The surface in question is a helix and its neighbouring loops on a GIY-YIG nuclease family protein from Deinococcus. It offers an exposed phenylalanine, small nonpolar side chains and several positively charged arginines. A 64-residue minibinder covers it with three strands, a loop and a helix.

The target sequence: MTQTQPRVYKNFTPRMGVYVLRCPASDLTLLDLSPHVEGGVNRVRFQLDAGVYPDKDIQRRWTASGPDAFELEVLDELAYDPSKPADHDYSDELTELESLHRERLSLEPRPRNARGLR

The starting binder: QNKEEELRITTPKGYEATLVKKDGNLSLYFQGDPEGIELSKEMLEKILKHFDEKTRKEILEFVR

Computed backbone of the complex, before any changes:
Amino acid sequence: MTQTQPRVYKNFTPRMGVYVLRCPASDLTLLDLSPHVEGGVNRVRFQLDAGVYPDKDIQRRWTASGPDAFELEVLDELAYDPSKPADHDYSDELTELESLHRERLSLEPRPRNARGLR
Amino acid sequence: QNKEEELRITTPKGYEATLVKKDGNLSLYFQGDPEGIELSKEMLEKILKHFDEKTRKEILEFVR
């Protein structure tokens, strides 16, 4: 269980939740969960715009069709629970939230060891 | 010996990010995002095209 700590400024409370990448023309819908959904969206958009996204099929489609052919955005947020410690690990709650959206959208469950948009 | 060098930059769309150089590896992290972008030389050349000249110069000096 190795995790890279996020790089955050003081007094920064990230919005956590689920974000989505969709391409309606190809019937593509991928979700990801994140303790900082804006950071995830920004990273994916940067990778795609710069031509360095790891999935070459998605990168090719983004480059060929342009950003307007896609929806890349925050889908839902998980509220912080004031009854929990400030350092509570919301991983289980985020996993559950993403699962509910996958079920709602008729998507396959997230593969057990997969990271990123799936 | 376990040196980690950082350069904070602003991306073209105004987002805060940090370049991290450690053990010969270069990665880019967006603020608050636990996932990094590991940058090869080819990837670095591609992303540099999207920055203004001031930021590009800072990045090139940092990675030297």

Every structure and outcome here reflects a model's prediction, not a laboratory measurement. Mutations are always in the binder, and each mutant is built from and compared with the working design, the best so far.

What happens with proline in place of Arg8, glutamate in place of Phe30 and serine in place of Gln31? The modelled interaction gets much weaker. Phe30 lay against the target's Asn42, Arg43 and Phe46, whereas glutamate reaches only Arg43, forming a salt bridge. Proline loses the target's Tyr9, and serine drops a backbone hydrogen bond to its His36. The new charge pair apparently cannot repay these losses.

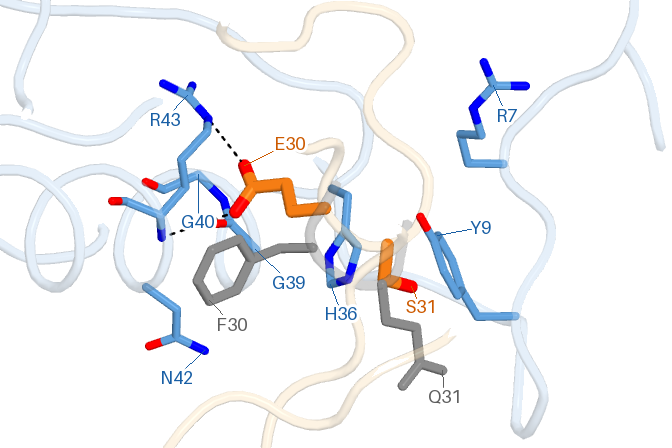
Glutamate in place of Phe30 and serine in place of Gln31 near the target's His36 and Arg43, with old side chains gray, new ones orange and target residues blue. Throughout, dashed lines are the polar contacts of just the one model drawn; only those that persist from model to model count as bonds in the text.

How about aspartate in place of Glu16 and leucine in place of Ile37? Predicted binding hardly changes, so the starting design stays. Glu16 only grazed the target's Tyr9, leaving little to lose. Leucine keeps the target's Gln47 while letting go of its Arg43.

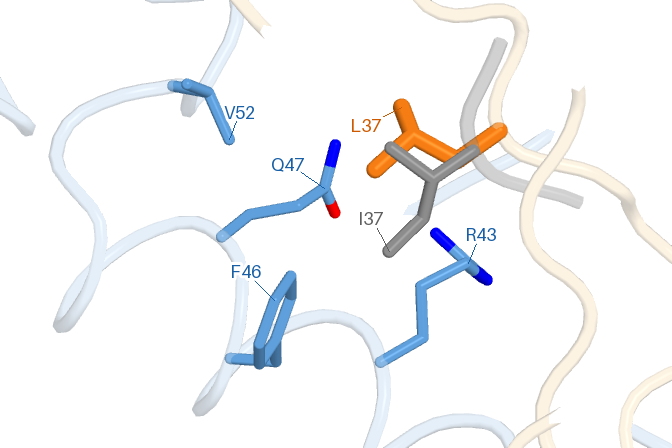
Leucine in place of Ile37, near the target's Arg43 and Gln47.

What follows from aspartate in place of Glu6, arginine in place of Tyr15 and asparagine in place of Asp33? This mutant is far less likely to bind, by the model, which cannot place it reliably. Glu6 and Asp33 had formed salt bridges with the target's Arg7 and Arg43, respectively. Removing a negative charge and adding a positive one plausibly suits this arginine-rich surface poorly.

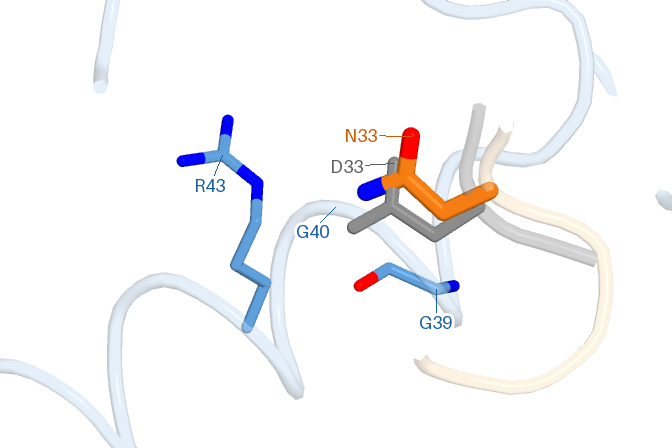
Asparagine in place of Asp33, beside the target's Gly39 and Arg43.

And tryptophan in place of Arg8, with arginine in place of Phe30? The modelled interaction weakens sharply, leaving no trustworthy arrangement to inspect. Arginine would put positive charge where a nonpolar ring met the target's Arg43 and Phe46, although the bulky tryptophan could also contribute.

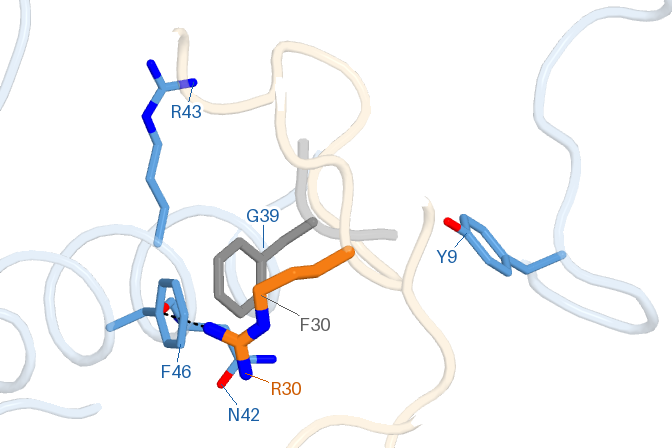
Arginine in place of Phe30, with the target's Asn42, Arg43 and Phe46.

How does the binder fare with lysine in place of Tyr29, lysine in place of Gln31 and isoleucine in place of Glu35? The modelled interaction gets stronger, and this becomes the working design. The lysines give up contacts with the target's Arg7 and Tyr9. Isoleucine sacrifices a salt bridge to the target's Arg115 but rests against both that residue and Arg43. Arginine's hydrocarbon stem can welcome a nonpolar neighbour, which may explain the gain, though no mutation is tested alone.

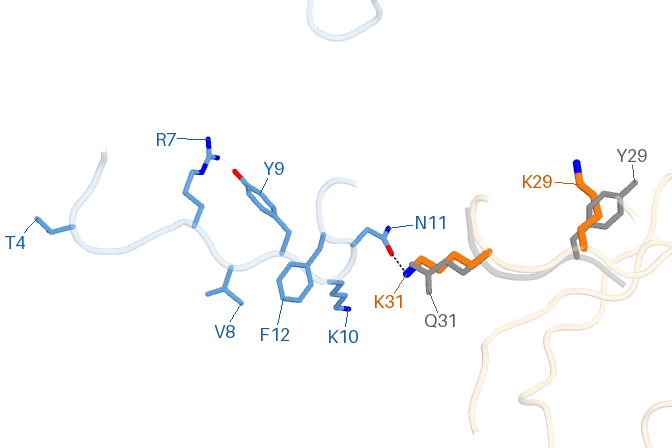
Lysines in place of Tyr29 and Gln31, near the target's Arg7 and Tyr9.

What do methionine in place of Ile35 and glutamine in place of Phe51 do? They make binding less likely, by the model. Methionine loses hold of the target's Arg43 and Arg115, glutamine leaves its Phe46, and the binder shifts. New contacts form with the target's Asp49, but seemingly do not compensate for the lost nonpolar packing.

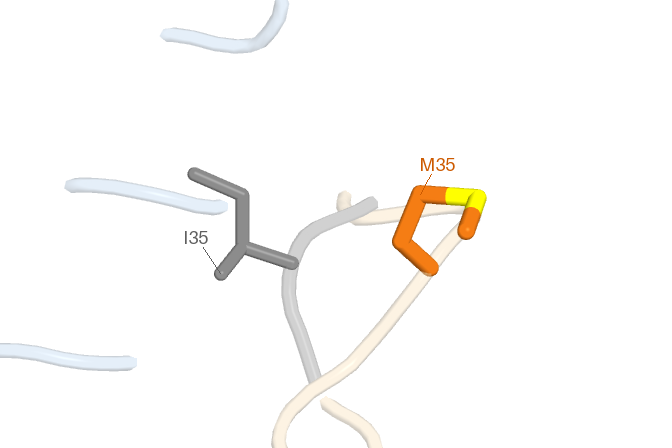
Methionine in place of Ile35, with the old binder laid onto the new pose.

What should we expect from methionine in place of Leu28, proline in place of Phe30 and valine in place of Lys31? A much weaker modelled interaction results. Methionine still meets the target's Phe46, but proline retains only Arg43 from the ring's former partners, and valine makes no lasting contact. Lacking a backbone amide hydrogen, proline may also unsettle its strand.

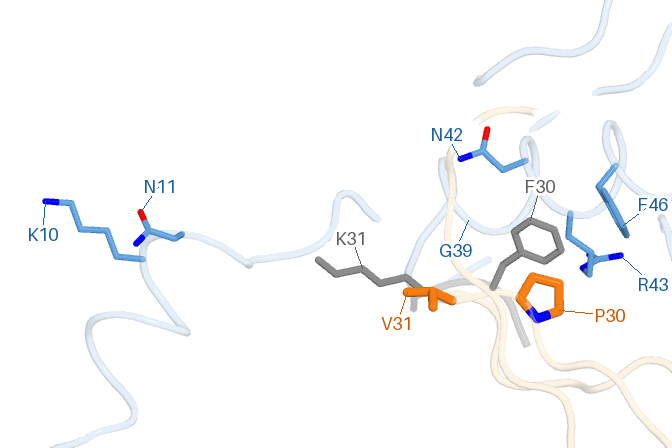
Proline in place of Phe30 and valine in place of Lys31, near the target's Gly39, Arg43 and Phe46.

Which way does it go with isoleucine in place of Tyr15, alanine in place of Asp33 and phenylalanine in place of His50? By the model, binding becomes far less likely. Phenylalanine adds contact with the target's Phe46, but hydrogen bonds to its Arg45 and the Asp49 backbone disappear, as does the salt bridge to Arg43. The polar losses probably outweigh the added packing.

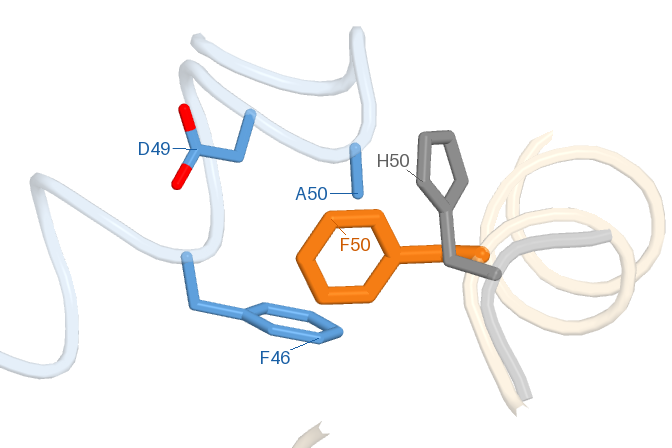
Phenylalanine in place of His50, beside the target's Phe46, Asp49 and Ala50.

What about histidine in place of Tyr15 and tyrosine in place of Leu28? Predicted binding falls steeply. Histidine trades a hydrogen bond to the target's Arg45 for one to its Asn42. Tyrosine still touches the target's Phe46, although the binder's Thr11 no longer does. Crowding by the larger ring is possible, but these modest changes do not explain so large a drop.

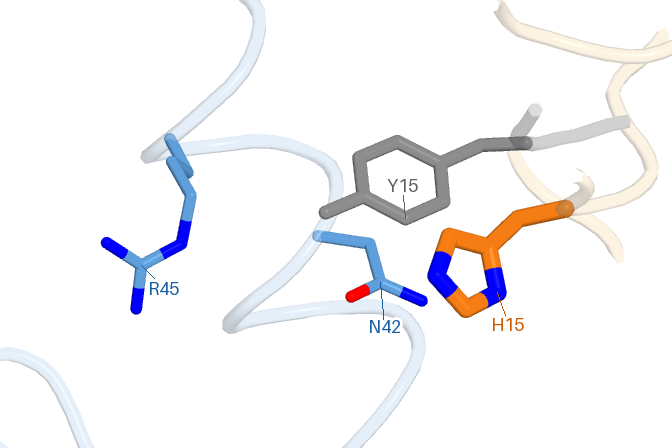
Histidine in place of Tyr15, with the target's Asn42 and Arg45.

Where do methionine in place of Phe30 and arginine in place of His50 lead? The mutant is more likely to bind, by the model, and both mutations enter the working design. Methionine keeps the target's Asn42, Arg43 and Phe46 and adds Gly39, while the binder's Pro12 now reaches Phe46. Arginine lies against the target's Asp49 and Ala50 without histidine's hydrogen bond. A flexible nonpolar chain at position 30 may follow the helix more closely, though either mutation could be responsible.

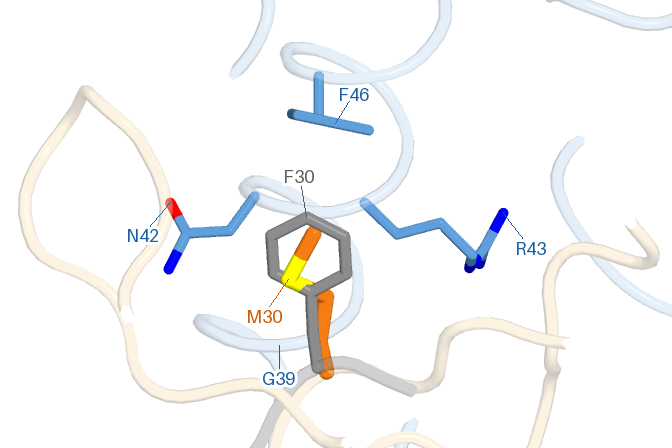
Methionine in place of Phe30, among the target's Gly39, Asn42, Arg43 and Phe46.

What comes of aspartate in place of Ser40 and valine in place of Ile47? The modelled interaction holds level, and neither is kept. Loop position 40 has no stable target contact either way, and the shorter valine still reaches the target's Phe46 and Val52 from the binder's helix.

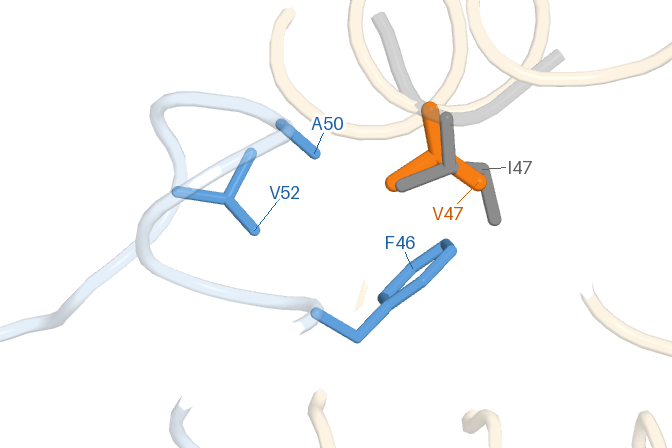
Valine in place of Ile47, near the target's Phe46, Ala50 and Val52.

How do aspartate in place of Glu16, leucine in place of Ile35 and valine in place of Ile47 combine? Binding is about as likely as before, by the model, so the working design stands. Position 16 stays off the interface, while leucine and valine preserve their predecessors' contacts. Either branched side chain tried at position 35 seems to suit the target's Arg43 and Arg115.

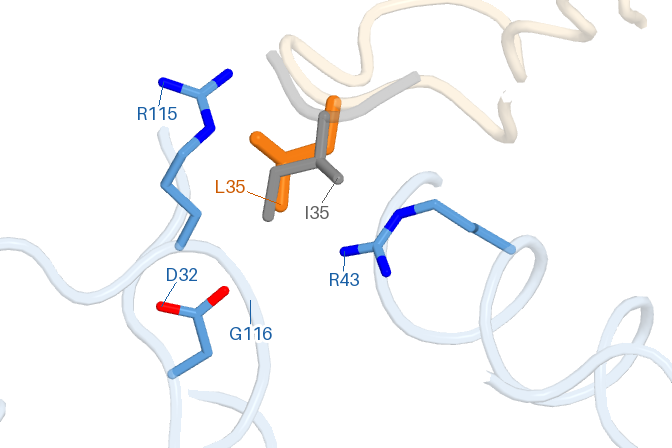
Leucine in place of Ile35, beside the target's Arg43 and Arg115.

What is the effect of tryptophan in place of Asp33 and leucine in place of Lys46? The modelled interaction becomes far weaker. Leucine maintains contact with the target's Val52. Tryptophan reaches the target's Phe46 and hydrogen-bonds to its Asn42, but cannot form the Arg43 salt bridge. The binder shifts, and its Thr11, Pro12 and Tyr15 lose their partners, suggesting that a large side chain can gain contacts at others' expense.

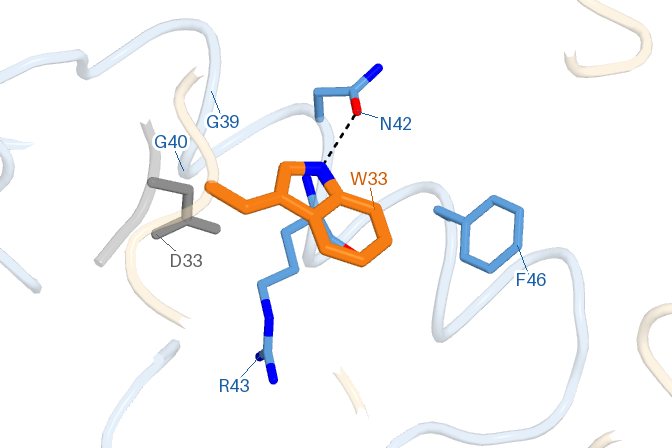
Tryptophan in place of Asp33, with the target's Asn42, Arg43 and Phe46.

And if we put valine in place of Ile47 and glutamine in place of Arg64? Predicted binding is essentially unchanged, and neither carries forward. Valine again meets the target's Phe46 and Val52, while the binder's terminal residue has no persistent partner in either form.

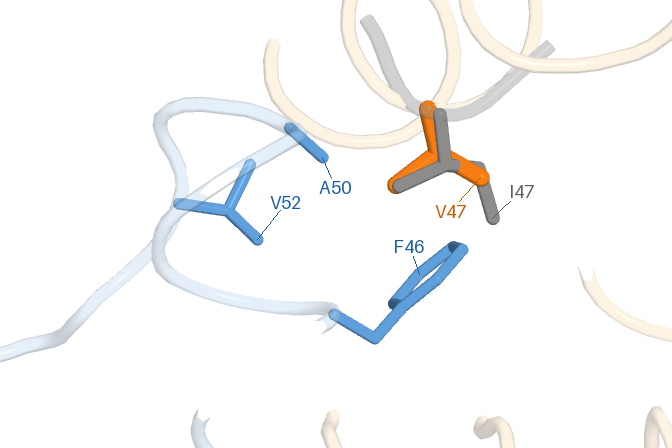
Valine in place of Ile47, facing the target's Phe46 and Val52.

How does asparagine in place of Lys3 play out alongside valine in place of Ile47? The modelled interaction stays much the same, and the working design is retained. Position 3 does not engage the target, and valine holds isoleucine's contacts, so the extra carbon appears dispensable.

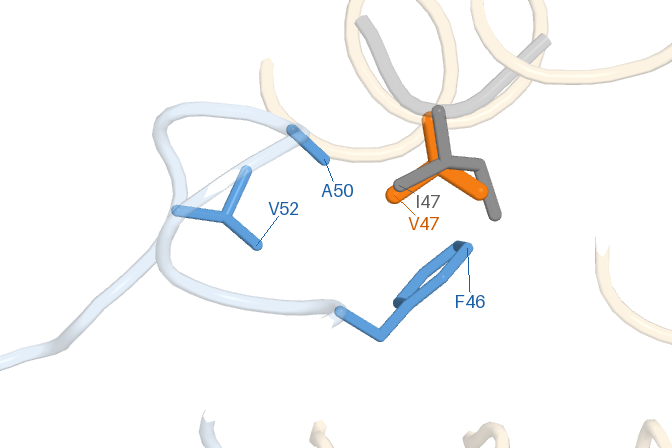
The target's Phe46, Ala50 and Val52, shown with valine in place of the binder's Ile47.

What happens with valine in place of Ile9 and isoleucine in place of Met43? The model finds binding about equally likely, so neither is adopted. Strand position 9 remains out of steady contact, and isoleucine takes over methionine's nonpolar contact with the target's Val52.

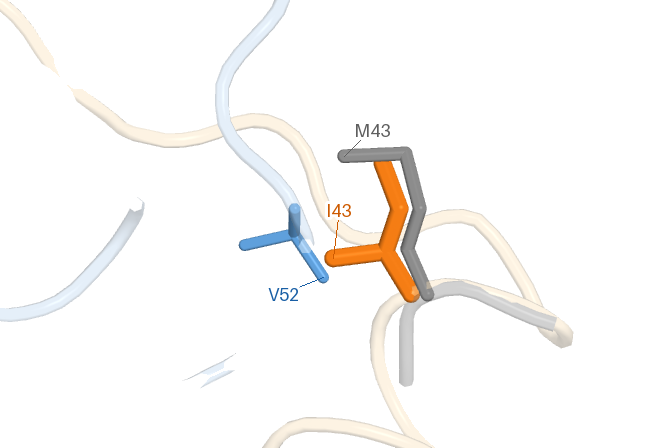
Isoleucine in place of Met43, next to the target's Val52.

What of asparagine in place of Lys3, lysine in place of Pro12 and leucine in place of Tyr15? Predicted binding is comparable, leaving the working design as it is. Lysine loses the target's Phe46, but the binder's Ile37 and Arg50 now touch that ring, perhaps compensating. Leucine keeps the target's Asn42, suggesting that position 15 need not be aromatic.

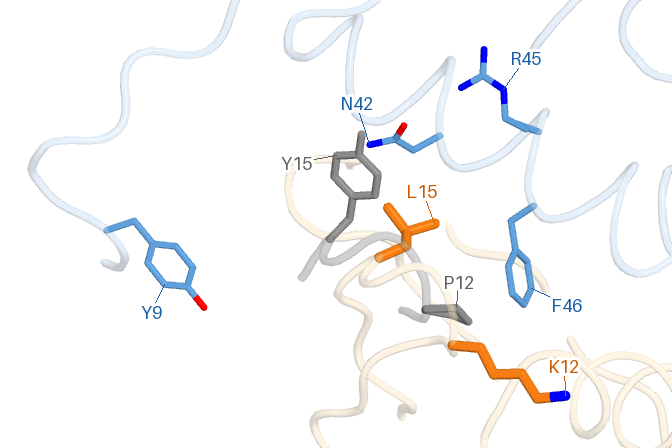
Leucine in place of Tyr15 and lysine in place of Pro12, near the target's Asn42 and Phe46.

How does a mutant fare with tyrosine in place of Asp33, leucine in place of Ile37 and serine in place of Lys46? It is much less likely to bind, by the model, which finds no convincing placement. Leucine was tolerated earlier, so suspicion falls on losing Asp33's salt bridge to the target's Arg43, although shortening Lys46, which touched the target's Val52, may matter too.

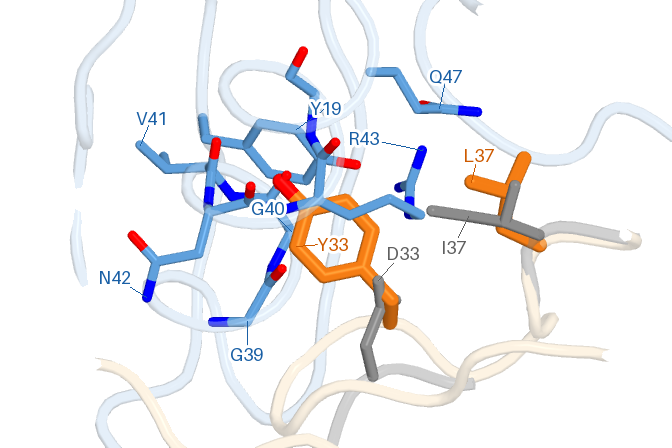
Tyrosine in place of Asp33 and leucine in place of Ile37, laid onto the earlier design's pose near the target's Arg43 and Gln47.

The best design overall carries Lys29, Met30, Lys31, Ile35 and Arg50. Its interface is confidently predicted, and its modelled interaction is stronger than the starting binder's.

Its sequence: QNKEEELRITTPKGYEATLVKKDGNLSLKMKGDPIGIELSKEMLEKILKRFDEKTRKEILEFVR

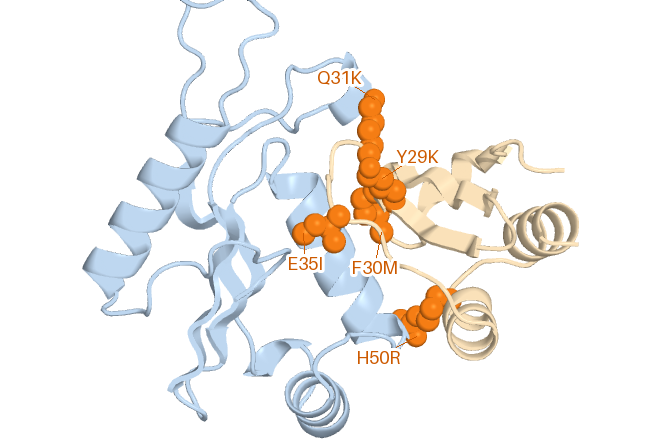
The whole final complex, with the target pale blue, the binder pale orange and side chains that differ from the start as orange spheres.

What, then, does this target want? The predictions favor nonpolar cover for its Phe46, supplied by the binder's Thr11, Pro12, Leu28, Met30, Ile47 and Phe51. At binder position 30 they favor a sizeable hydrophobic side chain, methionine or phenylalanine, lying along the target helix. Around the target's Arg43 they favor aspartate at binder position 33 to pair with the charge, and isoleucine or leucine at 35, which also meets the target's Arg115. The binder's helix allows some freedom near the target's Val52: methionine or isoleucine at 43, and isoleucine or valine at 47. Tyrosine or leucine serves at 15, against the target's Asn42.

Because the mutations come in groups, individual blame remains an inference. Still, the predictions argue most consistently against replacing the binder's Asp33 or putting a charge or proline at position 30, and more tentatively against tyrosine at 28, methionine at 35 and glutamine at 51.